A helical lysine, met by a tryptophan and two aspartates of the starting nanobody, was the most distinctive residue of this site on the target, a putative quinol monooxygenase from Pedobacter. All structures and binding outcomes described here were computed, not measured.

Target: MTFVIVGFVNTLTFAQSVQMVRIAKLEIYPEHLAQYKKLLEEEITSSIKKEPGVLTLYAVAEKDRPNFITIFETYLDEQAYQKHLKSPHFIKYKTSTEKMVKNLELIPCLPISLGAKQKH

Starting nanobody: QVQLQESGGGLVAAGGSLRLSCAASGNIFSIDFFGWYRQAPGKERELVASIWSDGDTYYADSVKGRFTISRDNAKNTVYLAMASLKPEDTAVYYCAAMDLSGLLRRRKREGDSVYWGQGTQVTVSS

Predicted starting complex, target first:
């Protein structure tokens, strides 16, 4: 069935390795929120553009609490994640934003289903 | 906790050289990453050069070919050799360090992921 699903949805074609999935939950100090979001956008844009192994970086803010941010992250595999951690754009983000972050929780996840429409 | 102490800053004429050092001390288990940052007055802090424990390096375009980063893992010390210095290199230079466990930490309250030195001034006169 999994290989039949690969035939159904091209964007779920990573059949031989289990994607690495993480959720990051952040609370940002309100006085830093605008600058934090700028730095996060730069990091995400660079990661998606430059790293084939960074598959998904979806960052959202809570509507009623915009300084509470959740990032859904998927990577091709553990090696891709480790390479991402060493990238200049991630390091710039991490070191520049460290004092802007009041709380951080990193939650490793087991995928149940990773559906997305292909944008093309 | 890890403490970082920079040294080697000062006043130097344009075209000159300086070597910055940053020694890590305290509760050091391992340091996977060292970076040198700089901040000029009124400007944002920028990453200048970095080095990983396996020797991987990065340089900002503005310093490529003029600056060299190196580390002594036995001493937990990072160096920045700065040559052909220009007035625009004038800034406070900061050392940063991380271990990979900090990047994998589930919660911020379990410890810091990034450690900073207090900075050393570099002034390049024309």

Residues are numbered sequentially along each chain, not by an antibody scheme. Each mutant was built on and compared with the running best, initially the starting nanobody, and replacements were kept only where stated.

## Mutant 1

W52Q+L103M replaced the binder's CDR2 tryptophan, which lay against target K86 and I91, and a CDR3 leucine touching target L85 and K94. The pair was predicted to be damaging. No reliable pose emerged, so contacts could not explain why.

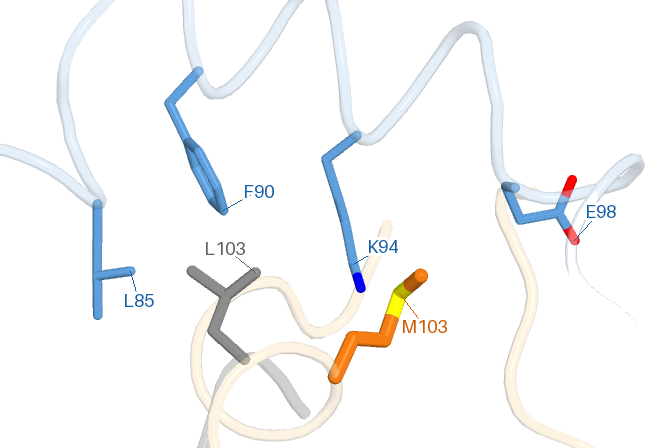
L103M near target L85, F90, K94 and E98, with the old side chain gray, the new orange and target residues blue. The close-ups each come from a single predicted structure, whose polar contacts are dashed; some don't hold up in repeat predictions, and the text doesn't count them.

## Mutant 2

W52D+S113K changed the same tryptophan and a CDR3 serine hydrogen-bonded to target E98. This was expected to hurt. The binder could not be placed confidently; aspartate may have been a poor substitute for a ring covering target I91.

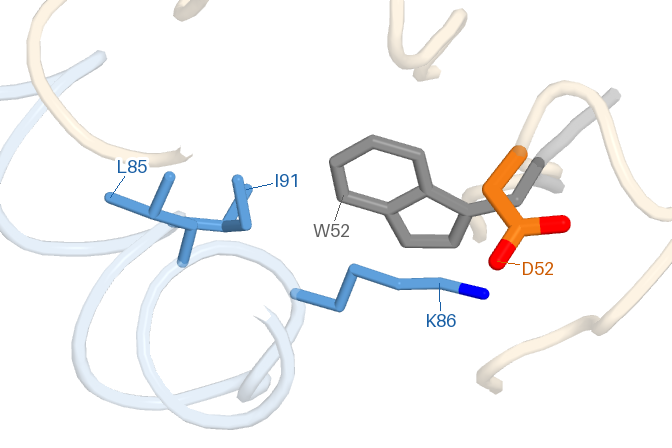
W52D laid onto the earlier pose, near target L85, K86 and I91.

## Mutant 3

In S101A+R106S, the CDR3 serine had no lasting contact, while the arginine paired backbones with target L106. The mutant was computed to be favorable and became the running best. A101 stayed free, and S106 hydrogen-bonded to that same backbone. The pose shifted, bringing binder L104 onto target L85 and F90, a hydrophobic gain that perhaps outweighed contacts lost elsewhere.

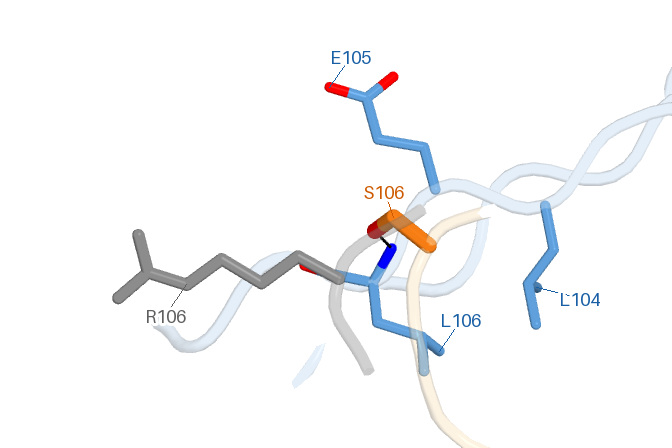
R106S beside target L104, E105 and L106.

## Mutant 4

L103A+R109Q shortened the leucine now resting on target K94 and E98 and replaced an arginine backbone-bonded to target K102. The combination was computed to be unfavorable. In a shifted pose, A103 only grazed target L106 and Q109 paired with target L104, suggesting that alanine was too small to seat the loop.

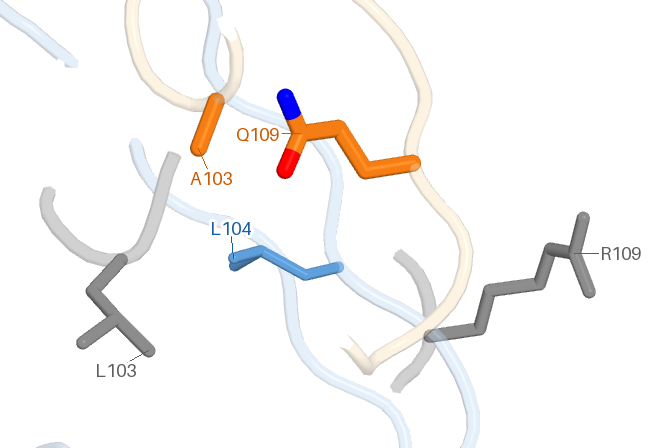
L103A+R109Q near target L104, with the old binder laid onto the new pose.

## Mutant 5

L103F+R107Y put aromatics in place of that leucine and an arginine backbone-bonded to target L104. These were expected to hurt. F103 touched target K94, L104 and L106, and Y107 lay along target L106 to P108. The accompanying shift parted binder L104 from target F90, possibly offsetting the new packing.

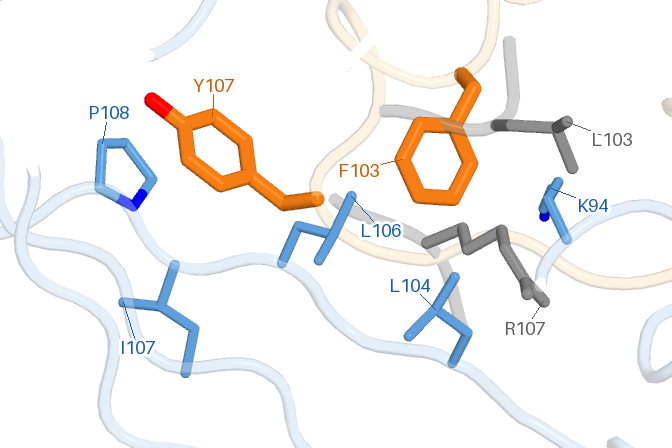
L103F+R107Y near target K94, L106 and P108, with the old binder overlaid.

## Mutant 6

D54E+R107I lengthened a CDR2 aspartate salt-bridged to target K86 and exchanged the same arginine. The result was predicted to be damaging. E54 kept the bridge, but I107 merely brushed target E105, and binder S106 lost its hydrogen bond, pointing to poorer pairing with the target strand.

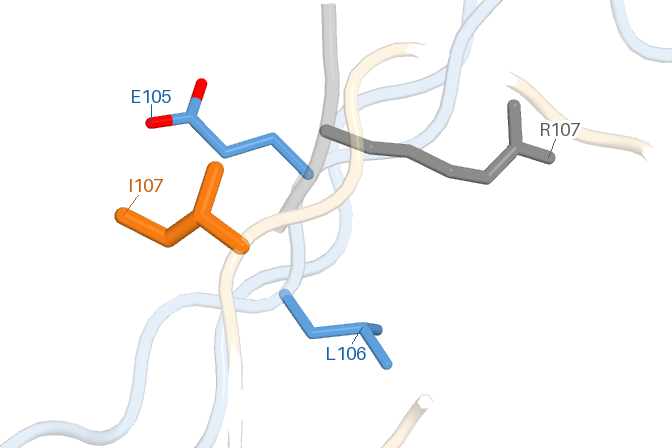
R107I near target E105 and L106, with the old binder overlaid.

## Mutant 7

F34Y+M98I+D112N altered a noncontacting CDR1 phenylalanine, a methionine on target I91 and an aspartate skimming target E98 and K99. Predicted to be advantageous, all three were kept. Y34 remained out of contact, I98 met target T95, and the N112 backbone bonded to target E98. Removing a negative charge near that glutamate may have contributed.

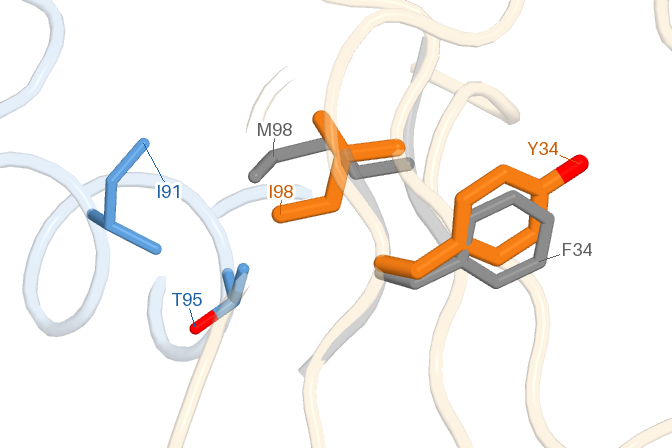
F34Y+M98I with target I91 and T95.

## Mutant 8

L100D+L103E made two leucines acidic, one grazing target L85 and the other against target K94 and E98. This was computed to be strongly unfavorable. No dependable pose was found; carboxylates probably suited neither the hydrophobic patch nor the nearby glutamate.

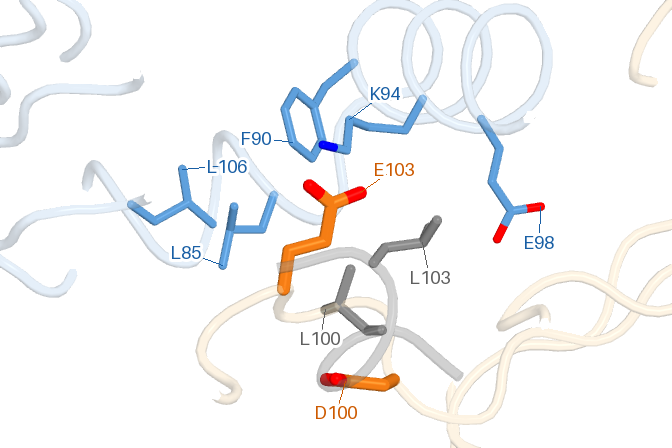
L100D+L103E laid onto the earlier pose, near target L85, F90, K94 and E98.

## Mutant 9

K108R+E110V replaced a lysine lightly touching target K102 and N103 and a glutamate against target K99. The pair was expected to hurt. R108 skimmed target L104 and E105, V110 found no partner, and binder S106 and R109 lost hydrogen bonds, suggesting a loosened loop.

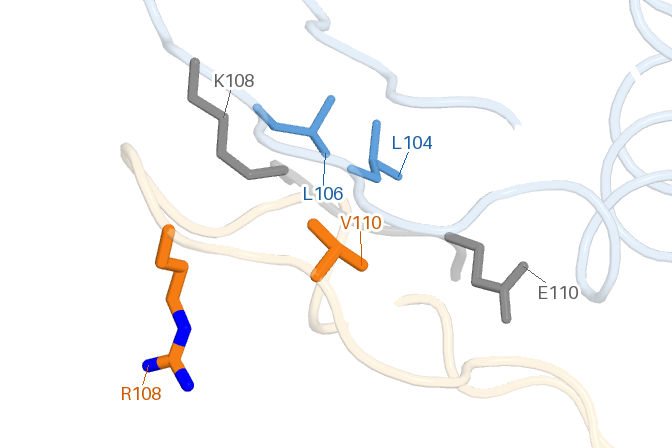
K108R+E110V near target L104 and L106, with the old binder overlaid.

## Mutant 10

W52T+G111D exchanged the tryptophan on target K86 and I91 and a glycine whose backbone bonded to target E98 and K99. It was predicted to be severely damaging. Both new residues made only glancing contact, and binder D56 lost its bridge to target K86. Lost packing and repulsion from target E98 were both plausible causes.

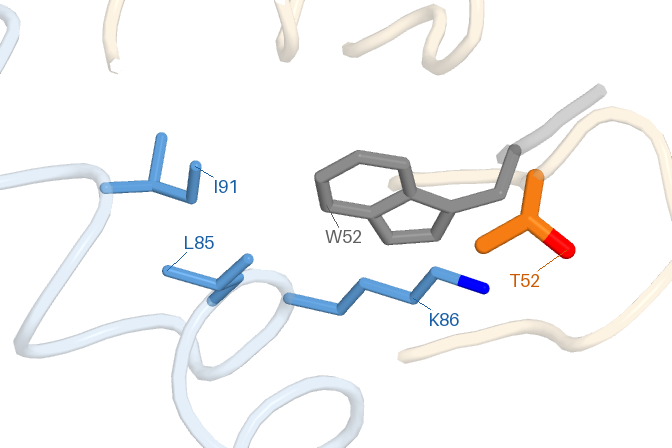
W52T near target L85, K86 and I91.

## Mutant 11

In Y58F+S106Y, the CDR2 tyrosine had rested on target P88 and the serine had bonded to the target L106 backbone. The mutant was computed to be unfavorable. F58 preserved its contact, whereas Y106 scarcely reached target L104. Binder R107 and R109 lost their backbone pairing, perhaps displaced by the bulky ring.

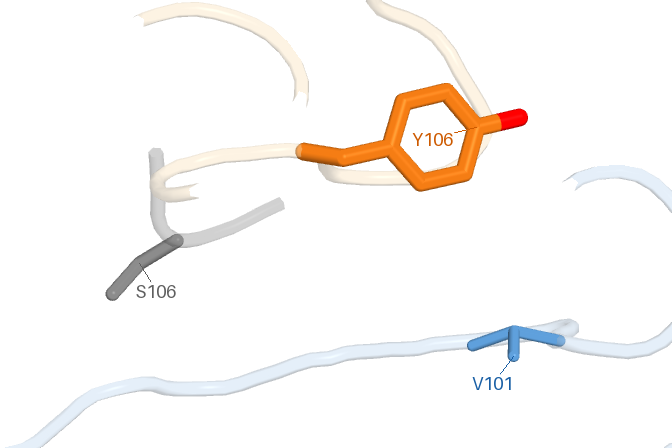
S106Y near target V101, with the old binder overlaid.

## Mutant 12

L100F+K108G changed two marginal contacts, the leucine near target L85 and the lysine near target K102 and N103. The pair was expected to help and joined the running best. F100 covered target L85 and I91, and G108 paired backbones with target V101. The ring probably filled the patch better, while glycine may have let the loop approach closely.

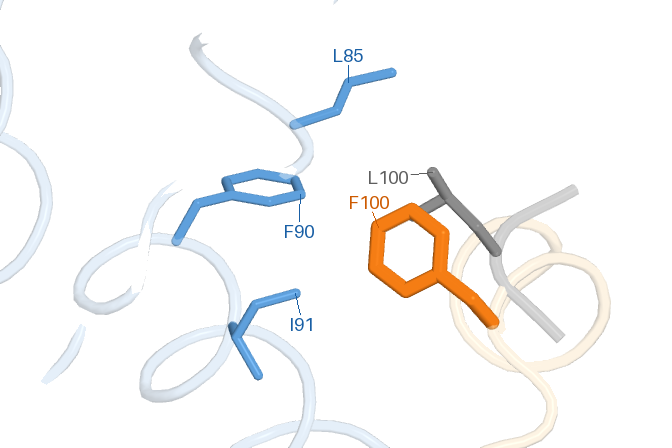
L100F with target L85, F90 and I91.

## Mutant 13

L103W+R109S replaced the leucine on target K94, T95 and E98 and an arginine now touching target Y29 and salt-bridged to target E31. It was predicted to be tolerated, without gain, and was not kept. W103 reached target F90, K94, L104 and L106 in a shifted pose, while S109 nearly disengaged, so gains and losses may have cancelled.

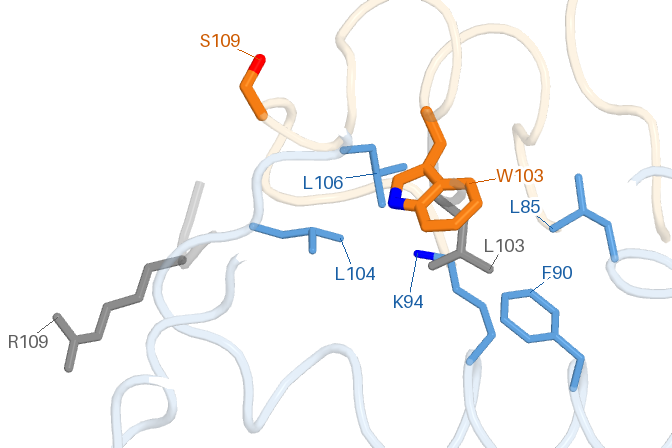
L103W+R109S near target F90, K94, L104 and L106, with the old binder overlaid.

## Mutant 14

G108L+G111S added side chains to glycines whose backbones bonded to target V101 and K99, respectively. This was expected to hurt greatly. L108 made no stable contact, S111 only brushed target E98, and binder R109 lost its salt bridge. The loop may have needed conformations most accessible to glycine.

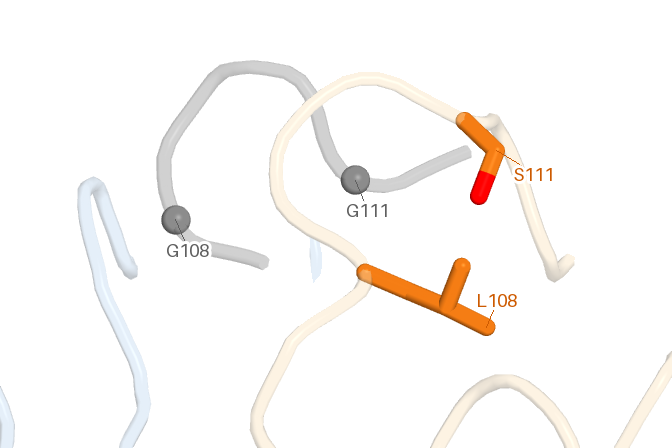
G108L+G111S with the old binder overlaid and no target residue near enough to draw.

## Mutant 15

G102K+R107K introduced lysines at two CDR3 positions then lacking steady contacts. The replacements were computed to be favorable and were carried forward. Binder K102 stayed free, K107 lay against target N103, and binder S106 gained a hydrogen bond to target E98, possibly reflecting a better-seated loop.

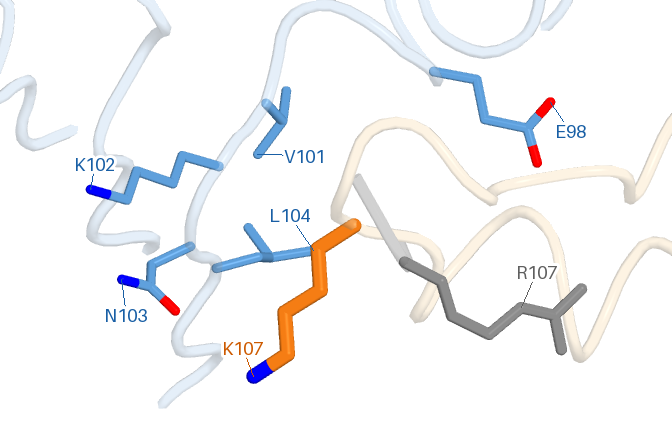
R107K with target E98, V101 and N103.

## Mutant 16

G108L+R109N replaced the glycine paired with target V101 and the arginine engaging target Y29 and E31. The mutant was predicted to be highly damaging. L108 touched target Y29 and K99, but N109 was unengaged. The new packing apparently could not repay the lost backbone bond and salt bridge.

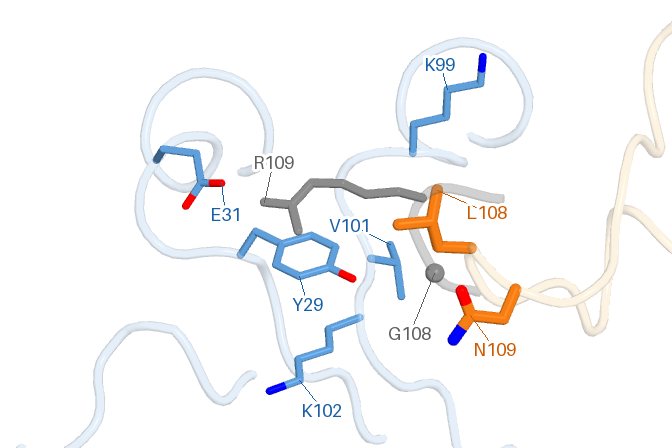
G108L+R109N with target Y29, E31, K99 and V101.

## Mutant 17

W52D+L103M exchanged the tryptophan on target K86 and I91 and the leucine on target K94, T95 and E98. It was computed to be very unfavorable. The pose moved, leaving D52 without a partner and M103 against target F90 and K94. Binder F33 left target I91 and binder D54 lost its bridge, suggesting that the tryptophan had anchored its neighbors.

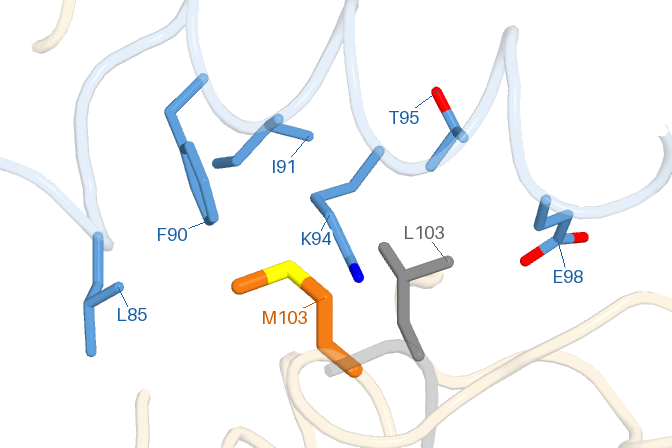
L103M with target F90, K94, T95 and E98.

## Mutant 18

D56F+L103R replaced an aspartate salt-bridged to target K86, together with the same leucine. Jointly they were expected to hurt badly. No trustworthy pose resulted, although the missing carboxylate and a positive charge beside target K94 were possible causes.

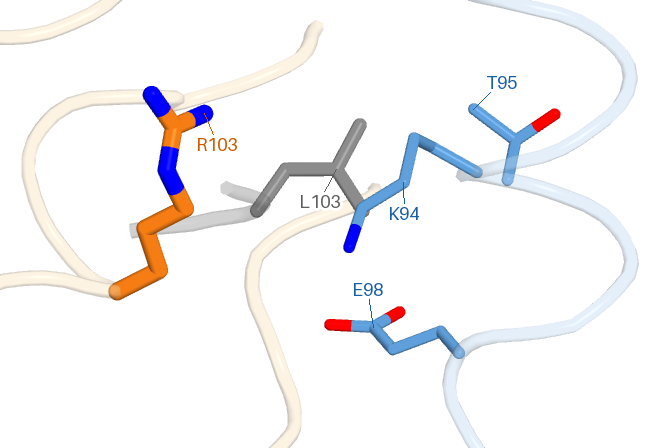
L103R laid onto the earlier pose, near target K94, T95 and E98.

## What the predictions favored

Mutant 15 was the overall best, predicted to be far better than the start and with a confidently modelled interface. It carried F34Y+M98I+L100F+S101A+G102K+R106S+R107K+K108G+D112N.

Final nanobody: QVQLQESGGGLVAAGGSLRLSCAASGNIFSIDFYGWYRQAPGKERELVASIWSDGDTYYADSVKGRFTISRDNAKNTVYLAMASLKPEDTAVYYCAAIDFAKLLRSKGREGNSVYWGQGTQVTVSS

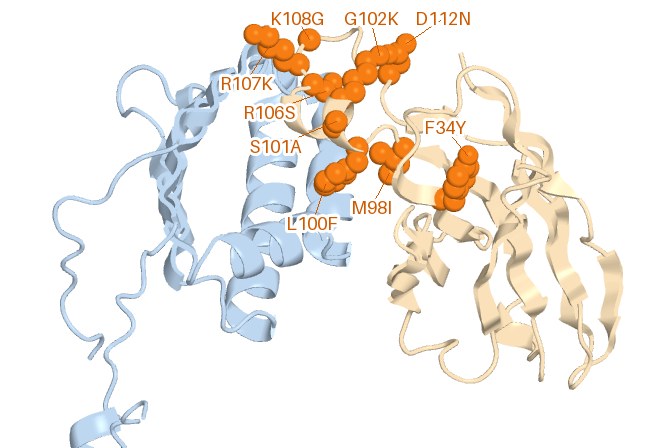
The final complex, with the target pale blue, the binder pale orange and side chains differing from the start as orange spheres.

Because replacements always came in groups, individual preferences remained inferences. The predictions favored binder W52 across target K86 and I91, with acidic D54 and D56 meeting that lysine and aromatic Y58 on target P88. Hydrophobic binder F33, F100 and L104 covered the target patch of L85, F90 and I91. Binder L103 lay along target K94, T95 and E98, and binder V114 also touched T95.

Elsewhere in CDR3, the favored design offered small hydroxyl side chains, S106 and S113, to target E98, with neutral N112 nearby. Binder K107 met target N103, G108 paired with target V101, and R109 reached target Y29 and E31, although its loss was tolerated alongside L103W. The predictions argued against small polar residues at binder position 52, acid at 100, charge at 103, tyrosine at 106, and side chains in place of G108 and G111.